The target is the bacterial crossover junction endodeoxyribonuclease RuvC.

Target sequence: MFVLGIDPGLSRCGYGLINIEKSKERAVAAGVIRTSPDEETSVRLFEIRNEIRALISEYRPEVVAIERVLFQRNVKTAVSVSQAIGVIMVEALDANCEIAEYSPTEVKLAVAGYGGAQKAEIQTMVQLLLEIEKKLDPVDAADALAVALCYSANRSMVTR

Starting minibinder: MSEVELLRVFRRLFRATGSAEEAISEFKEYVRRRYGADVDVEQFSPRSFFIRVEGREIFIAIV

Every structure and every effect on binding described here is a computed prediction, not a measurement.

## Mutant 1: F44W/S48Q/A61G

In the binder's sheet, F44 grazes target I132 and E133, S48 has no lasting contact, and A61 packs against target V28 while pairing with its backbone. Predicted binding after F44W/S48Q/A61G is stronger, and all three mutations are kept.

W44 lies against target E133 and K134, Q48 hydrogen-bonds to the backbone of E131 and E133, and G61 preserves the strand pairing. The sheet may hold this target loop better, though no mutation can be credited individually.

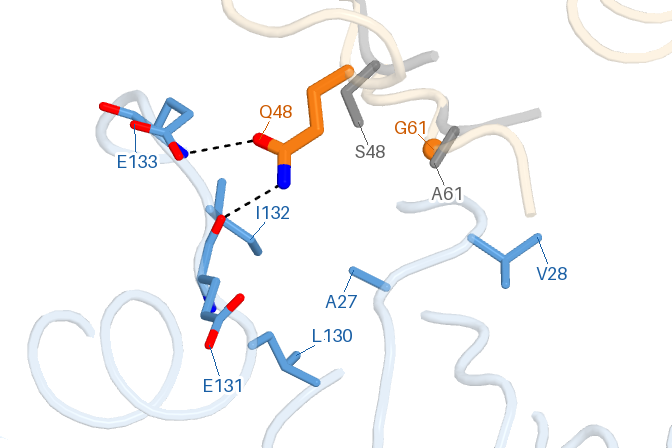
A61G and S48Q near target V28, E131 and E133, with old side chains gray, new ones orange and target residues blue. Only one of the repeated predictions is pictured each time, with dashes for its possible hydrogen bonds; the text follows the consensus of the predictions, so the two can differ.

## Mutant 2: E3K

E3, on the binder's first helix, rests against target Y15 and hydrogen-bonds to it. Introducing E3K greatly decreases predicted affinity.

Lysine only brushes target E51, and binder S2 loses its hydrogen bond to that residue. The Y15 hydroxyl probably needs an acceptor, which lysine cannot supply.

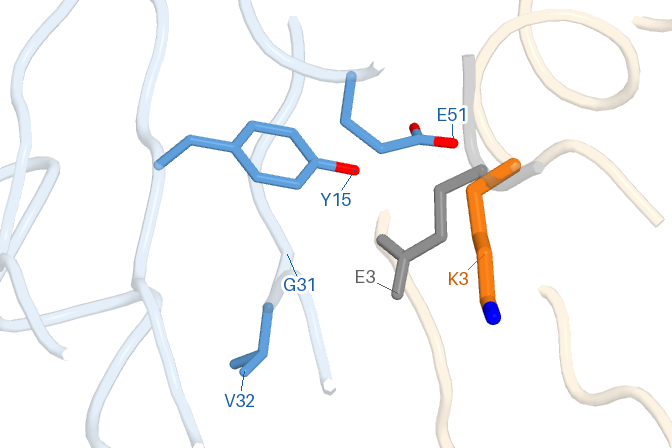
E3K beside target Y15, V32 and E51.

## Mutant 3: V4K/R8Y/E57F

On the helix, V4 sits against target A54 and L55, and R8 pairs with target E58. On the third strand, E57 bonds to target K134 and the D137 backbone. Basically, V4K/R8Y/E57F pushes modelled binding sharply downward.

No reliable binding mode emerges. Putting charge into a hydrophobic contact and removing salt bridges are both plausible causes.

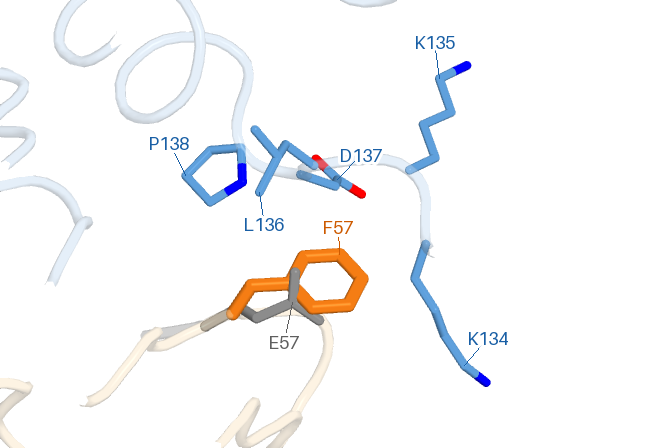
E57F beside the target loop from K134 to P138.

## Mutant 4: E3A/F59P/I60Y

Binder E3 bonds to target Y15, and I60 skims target V28. Binder F59 nestles among target A27–A30, I132 and L136, pairing with the A30 backbone. Binding after E3A/F59P/I60Y is predicted to be far weaker.

The binder's placement becomes uncertain. Proline lacks both the ring and the backbone NH used in strand pairing, so it is a suspect, although the other mutations could also contribute.

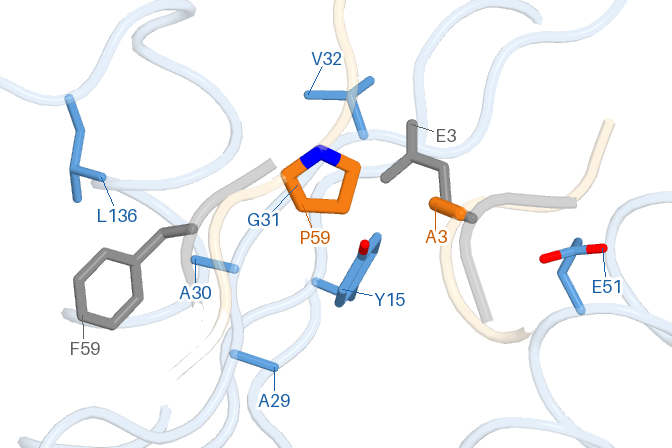
F59P and E3A, overlaid on the earlier pose, near target Y15, A30 and L136.

## Mutant 5: V4A

Binder V4 faces A54 and L55 on the target helix. Introducing V4A increases computed affinity, making this the best design so far.

Alanine keeps those contacts, and the backbone at binder positions 3 and 4 now hydrogen-bonds to target E51. The smaller side chain probably lets the start of the helix settle closer.

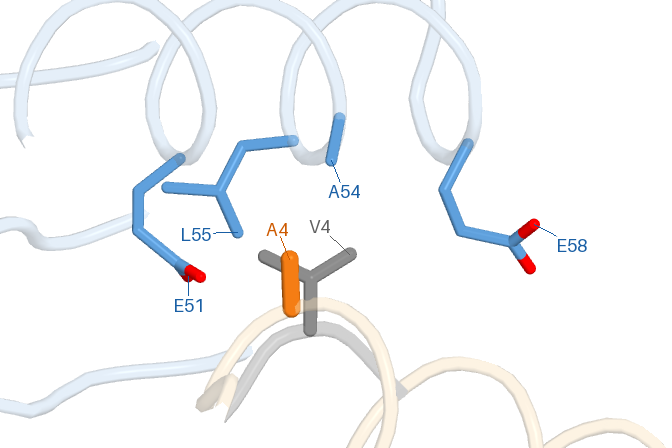
V4A facing target E51, A54 and L55.

## Mutant 6: I60L

I60, on the binder's third strand, hardly reaches target V28. In short, I60L pushes predicted binding steeply downward.

The complex has no dependable arrangement, and the contacts do not explain why. Perhaps β-branched isoleucine supports the strand's shape or the binder's core.

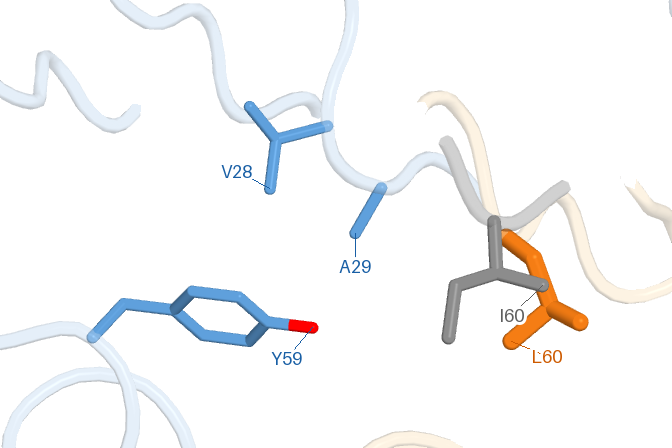
I60L, overlaid on the earlier pose, near target V28, A29 and Y59.

## Mutant 7: E3F/R52W/F59W

Binder E3 bonds to target Y15 and the V32 backbone, R52 sits near the like-charged target K134, and F59 covers the hydrophobic patch. Expected binding after E3F/R52W/F59W is much weaker.

F3 packs against target Y15, V32, I33 and E51, W52 finds no stable partner, and W59 retains most of the old contacts. Extra bulk apparently fails to replace the side-chain hydrogen bonds at position 3, though either tryptophan could also be costly.

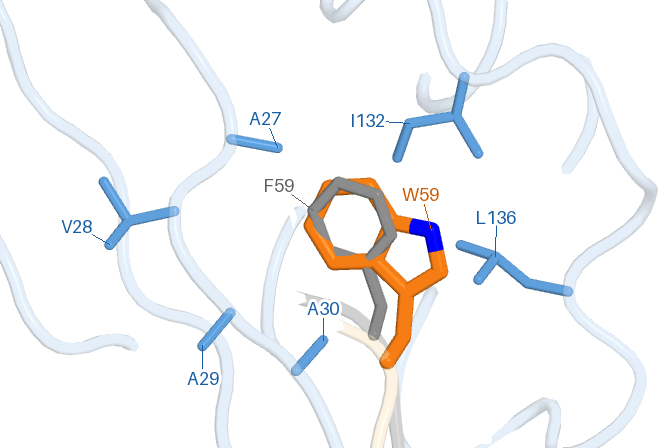
F59W among target A27–A30, I132 and L136.

## Mutant 8: A4M/R47E/E57Y

Binder A4 touches target A54 and L55, loop residue R47 lies near target R26, and E57 bonds to target K134 and the D137 backbone. Introducing A4M/R47E/E57Y lowers predicted affinity.

M4 additionally packs against target Y15 and E51, E47 scarcely meets R26, and Y57 rests on D137 and P138. The lost salt bridge or the bulk at position 4 may outweigh the added packing.

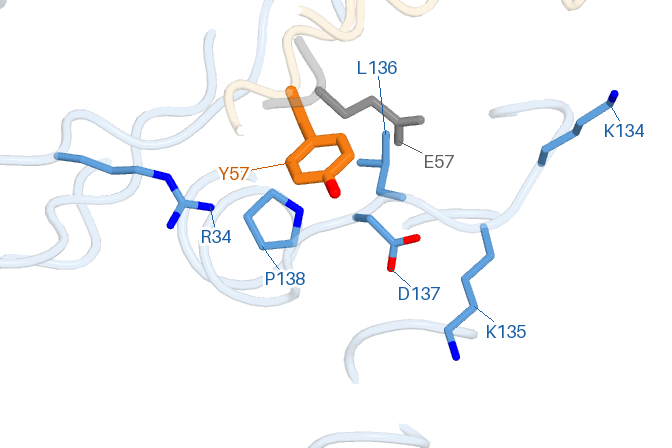
E57Y near target K134, D137 and P138.

## Mutant 9: E42R

E42, on the binder's first strand, forms a salt bridge with target K134. Essentially, E42R pushes computed binding downward.

Arginine makes no persistent contact, probably because a positive charge now faces the lysine.

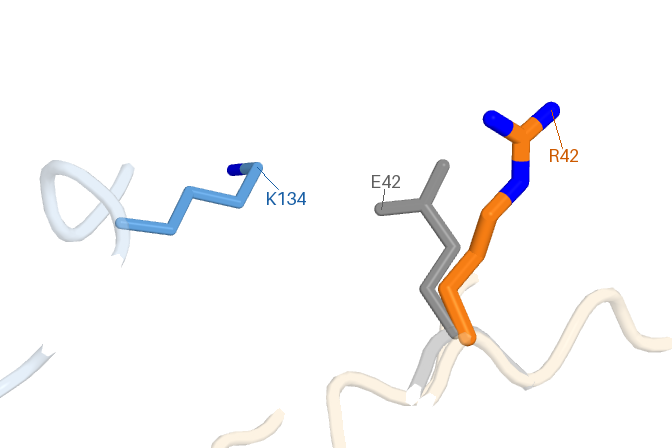
E42R beside target K134.

## Mutant 10: S45R

Binder S45, on the same strand, just brushes target E133. Binding after S45R is predicted to be weaker.

Arginine gains salt bridges to target E131 and E133, but binder Q48 loses its bond to the E133 backbone and F59 loses contact with target V28. The new charge pairs may disturb a more valuable fit.

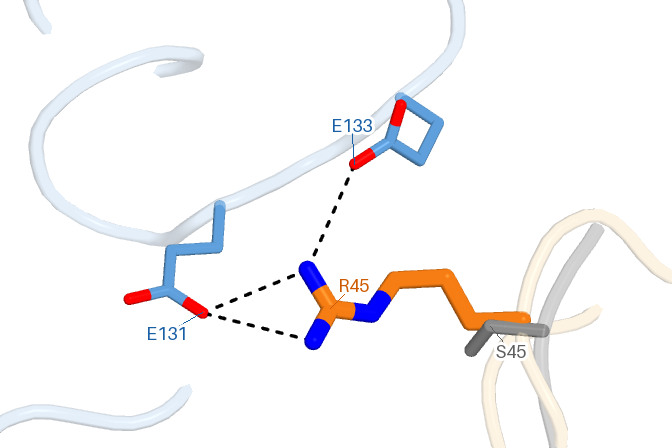
S45R beside target E131 and E133.

## Mutant 11: R11E

R11, on the binder's first helix, pairs with target E58 and leans on Y59. Introducing R11E leaves modelled affinity about unchanged, and the mutation is not kept.

Glutamate only grazes target Y59, and binder R12 also loses its bridge to E58. These salt bridges seem to contribute little.

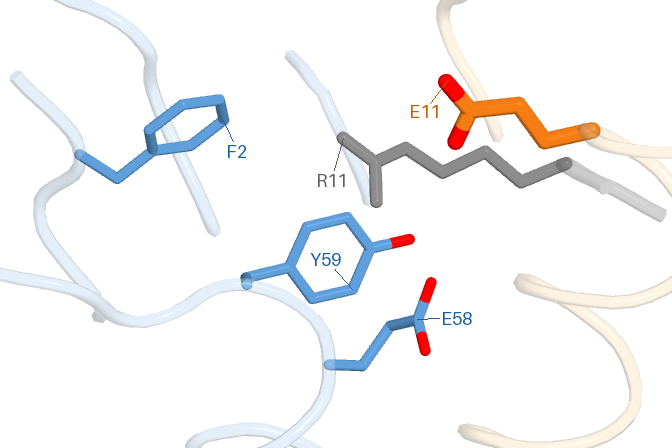
R11E near target E58 and Y59.

## Mutant 12: W44F

Binder W44 lies across target E133 and K134. Basically, the reversion W44F moves predicted binding almost nowhere, so tryptophan stays.

Phenylalanine still packs against K134, which appears sufficient. This suggests that the first mutant's gain owed more to S48Q, A61G or both.

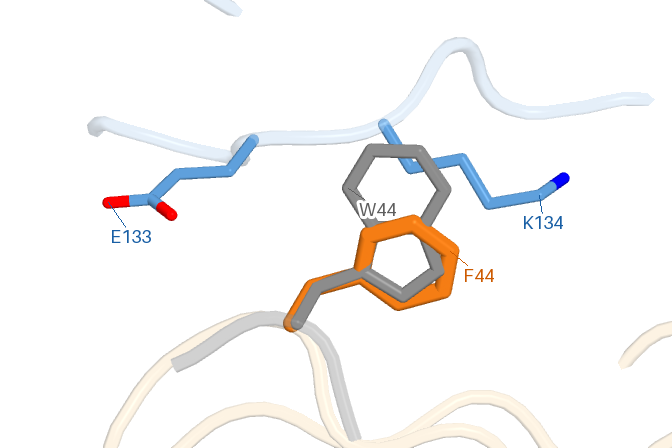
W44F against target E133 and K134.

## Mutant 13: R11H/F59E/G61K

Binder R11 contacts target E58 and Y59, F59 occupies the hydrophobic patch, and G61 pairs with the target's V28 backbone. Computed binding after R11H/F59E/G61K is far weaker.

The binder cannot be placed with confidence. Since position 11 tolerates charge reversal, the likelier trouble is charge on the pairing strand, particularly in place of the ring.

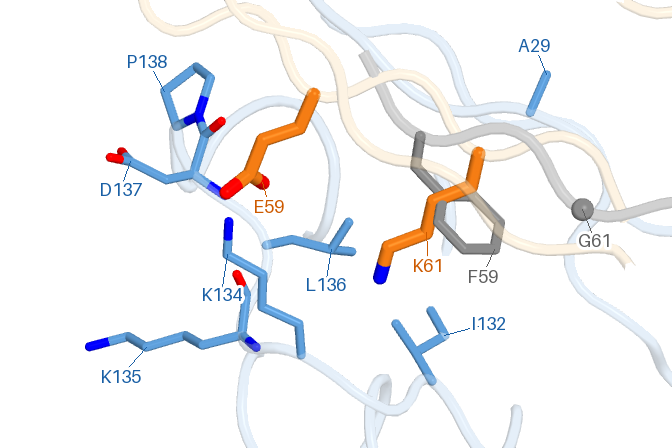
F59E and G61K, overlaid on the earlier pose, near target A29, I132 and L136.

## Mutant 14: R11T/I58E/F59A

Binder R11 bridges to target E58, I58 lightly touches target Y15 and A30, and F59 spans the target's strand and loop. Introducing R11T/I58E/F59A greatly reduces expected affinity.

No trustworthy docking results. Alanine would leave the hydrophobic patch uncovered, and glutamate might destabilize the binder's strand, but these effects cannot be separated.

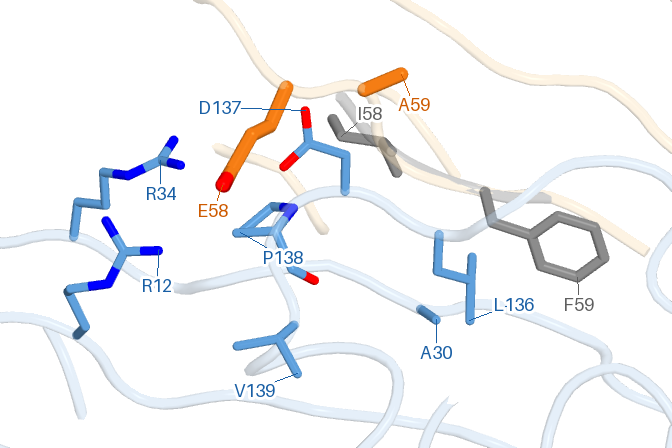
F59A and I58E, overlaid on the earlier pose, near target A30, R34 and L136.

## Mutant 15: E3D

Binder E3 hydrogen-bonds to target Y15, to the V32 backbone and, through its own backbone, to E51. Put simply, E3D pushes predicted binding upward, giving a new best design so far.

Aspartate keeps the Y15 and E51 bonds but gives up V32, while the backbone of binder G55 gains a bond to target R34. The shorter acid may seat the binder better, despite lying near the negative charge of E51.

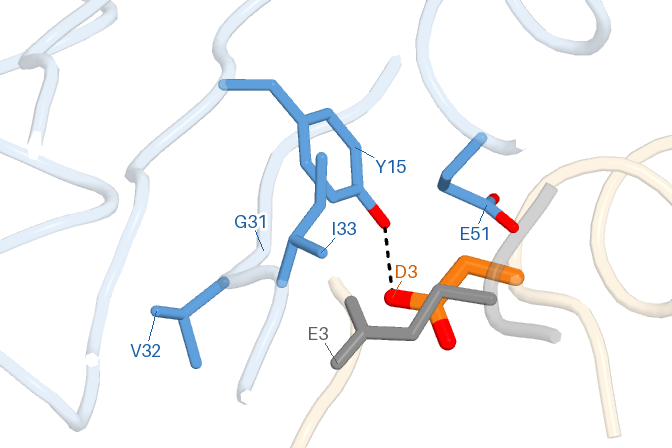
E3D beside target Y15, V32 and E51.

## Mutant 16: D3L/G55Y/G61M

Binder D3 bonds to target Y15, while G55 and G61 use their backbones to bond to target R34 and V28, respectively. Modelled binding after D3L/G55Y/G61M is weaker.

L3 packs against target Y15 and E51, Y55 against R34, and M61 against A27. The hydrogen bond to Y15 disappears, as with lysine and phenylalanine, which may explain the drop, although replacing either glycine could also matter.

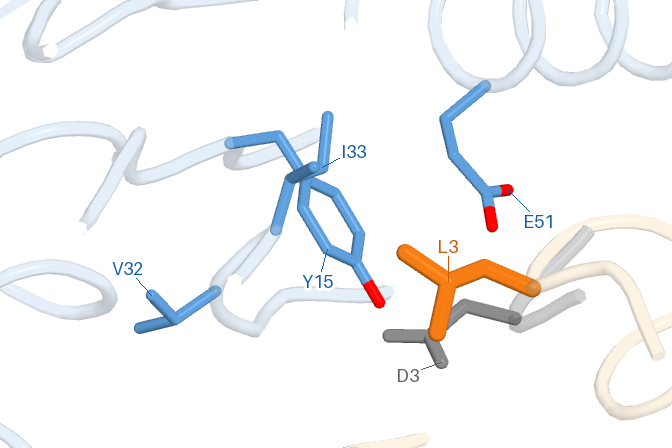
D3L beside target Y15, V32 and E51.

## The best design

The overall best is mutant 15, which carries E3D/V4A/F44W/S48Q/A61G. It has a confidently modelled interface and is predicted to bind far better than the starting design.

Final sequence: MSDAELLRVFRRLFRATGSAEEAISEFKEYVRRRYGADVDVEQWSPRQFFIRVEGREIFIGIV

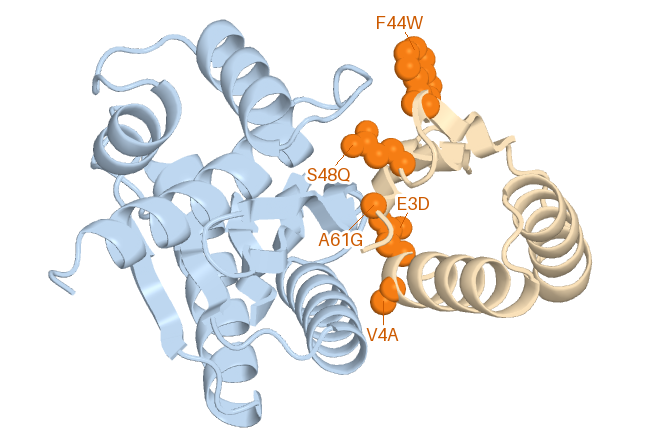
The final complex, with the target pale blue, the binder pale orange and the mutated side chains as orange spheres.

## What RuvC wants from a binder

The predictions favor a binder strand that pairs with target V28 and A30, with phenylalanine at 59 reaching target I132 and L136, isoleucine at 60 and a small residue at 61. The evidence for 59 and 61 comes only from combined mutations.

On the binder's helix, they favor a short acid at 3 to hydrogen-bond with target Y15, and alanine at 4 against target A54 and L55. Along the target's E131–K134 loop, they favor an acid at binder position 42, probably another at 57, and possibly glutamine at 48 to hold the backbone. Either phenylalanine or tryptophan serves at 44, and the charge at 11 matters little.

The predictions argue against positive charge at binder positions 3, 42 and 45, and against even the conservative change to leucine at 60. They also discourage adding bulk or salt bridges at the expense of existing hydrogen bonds.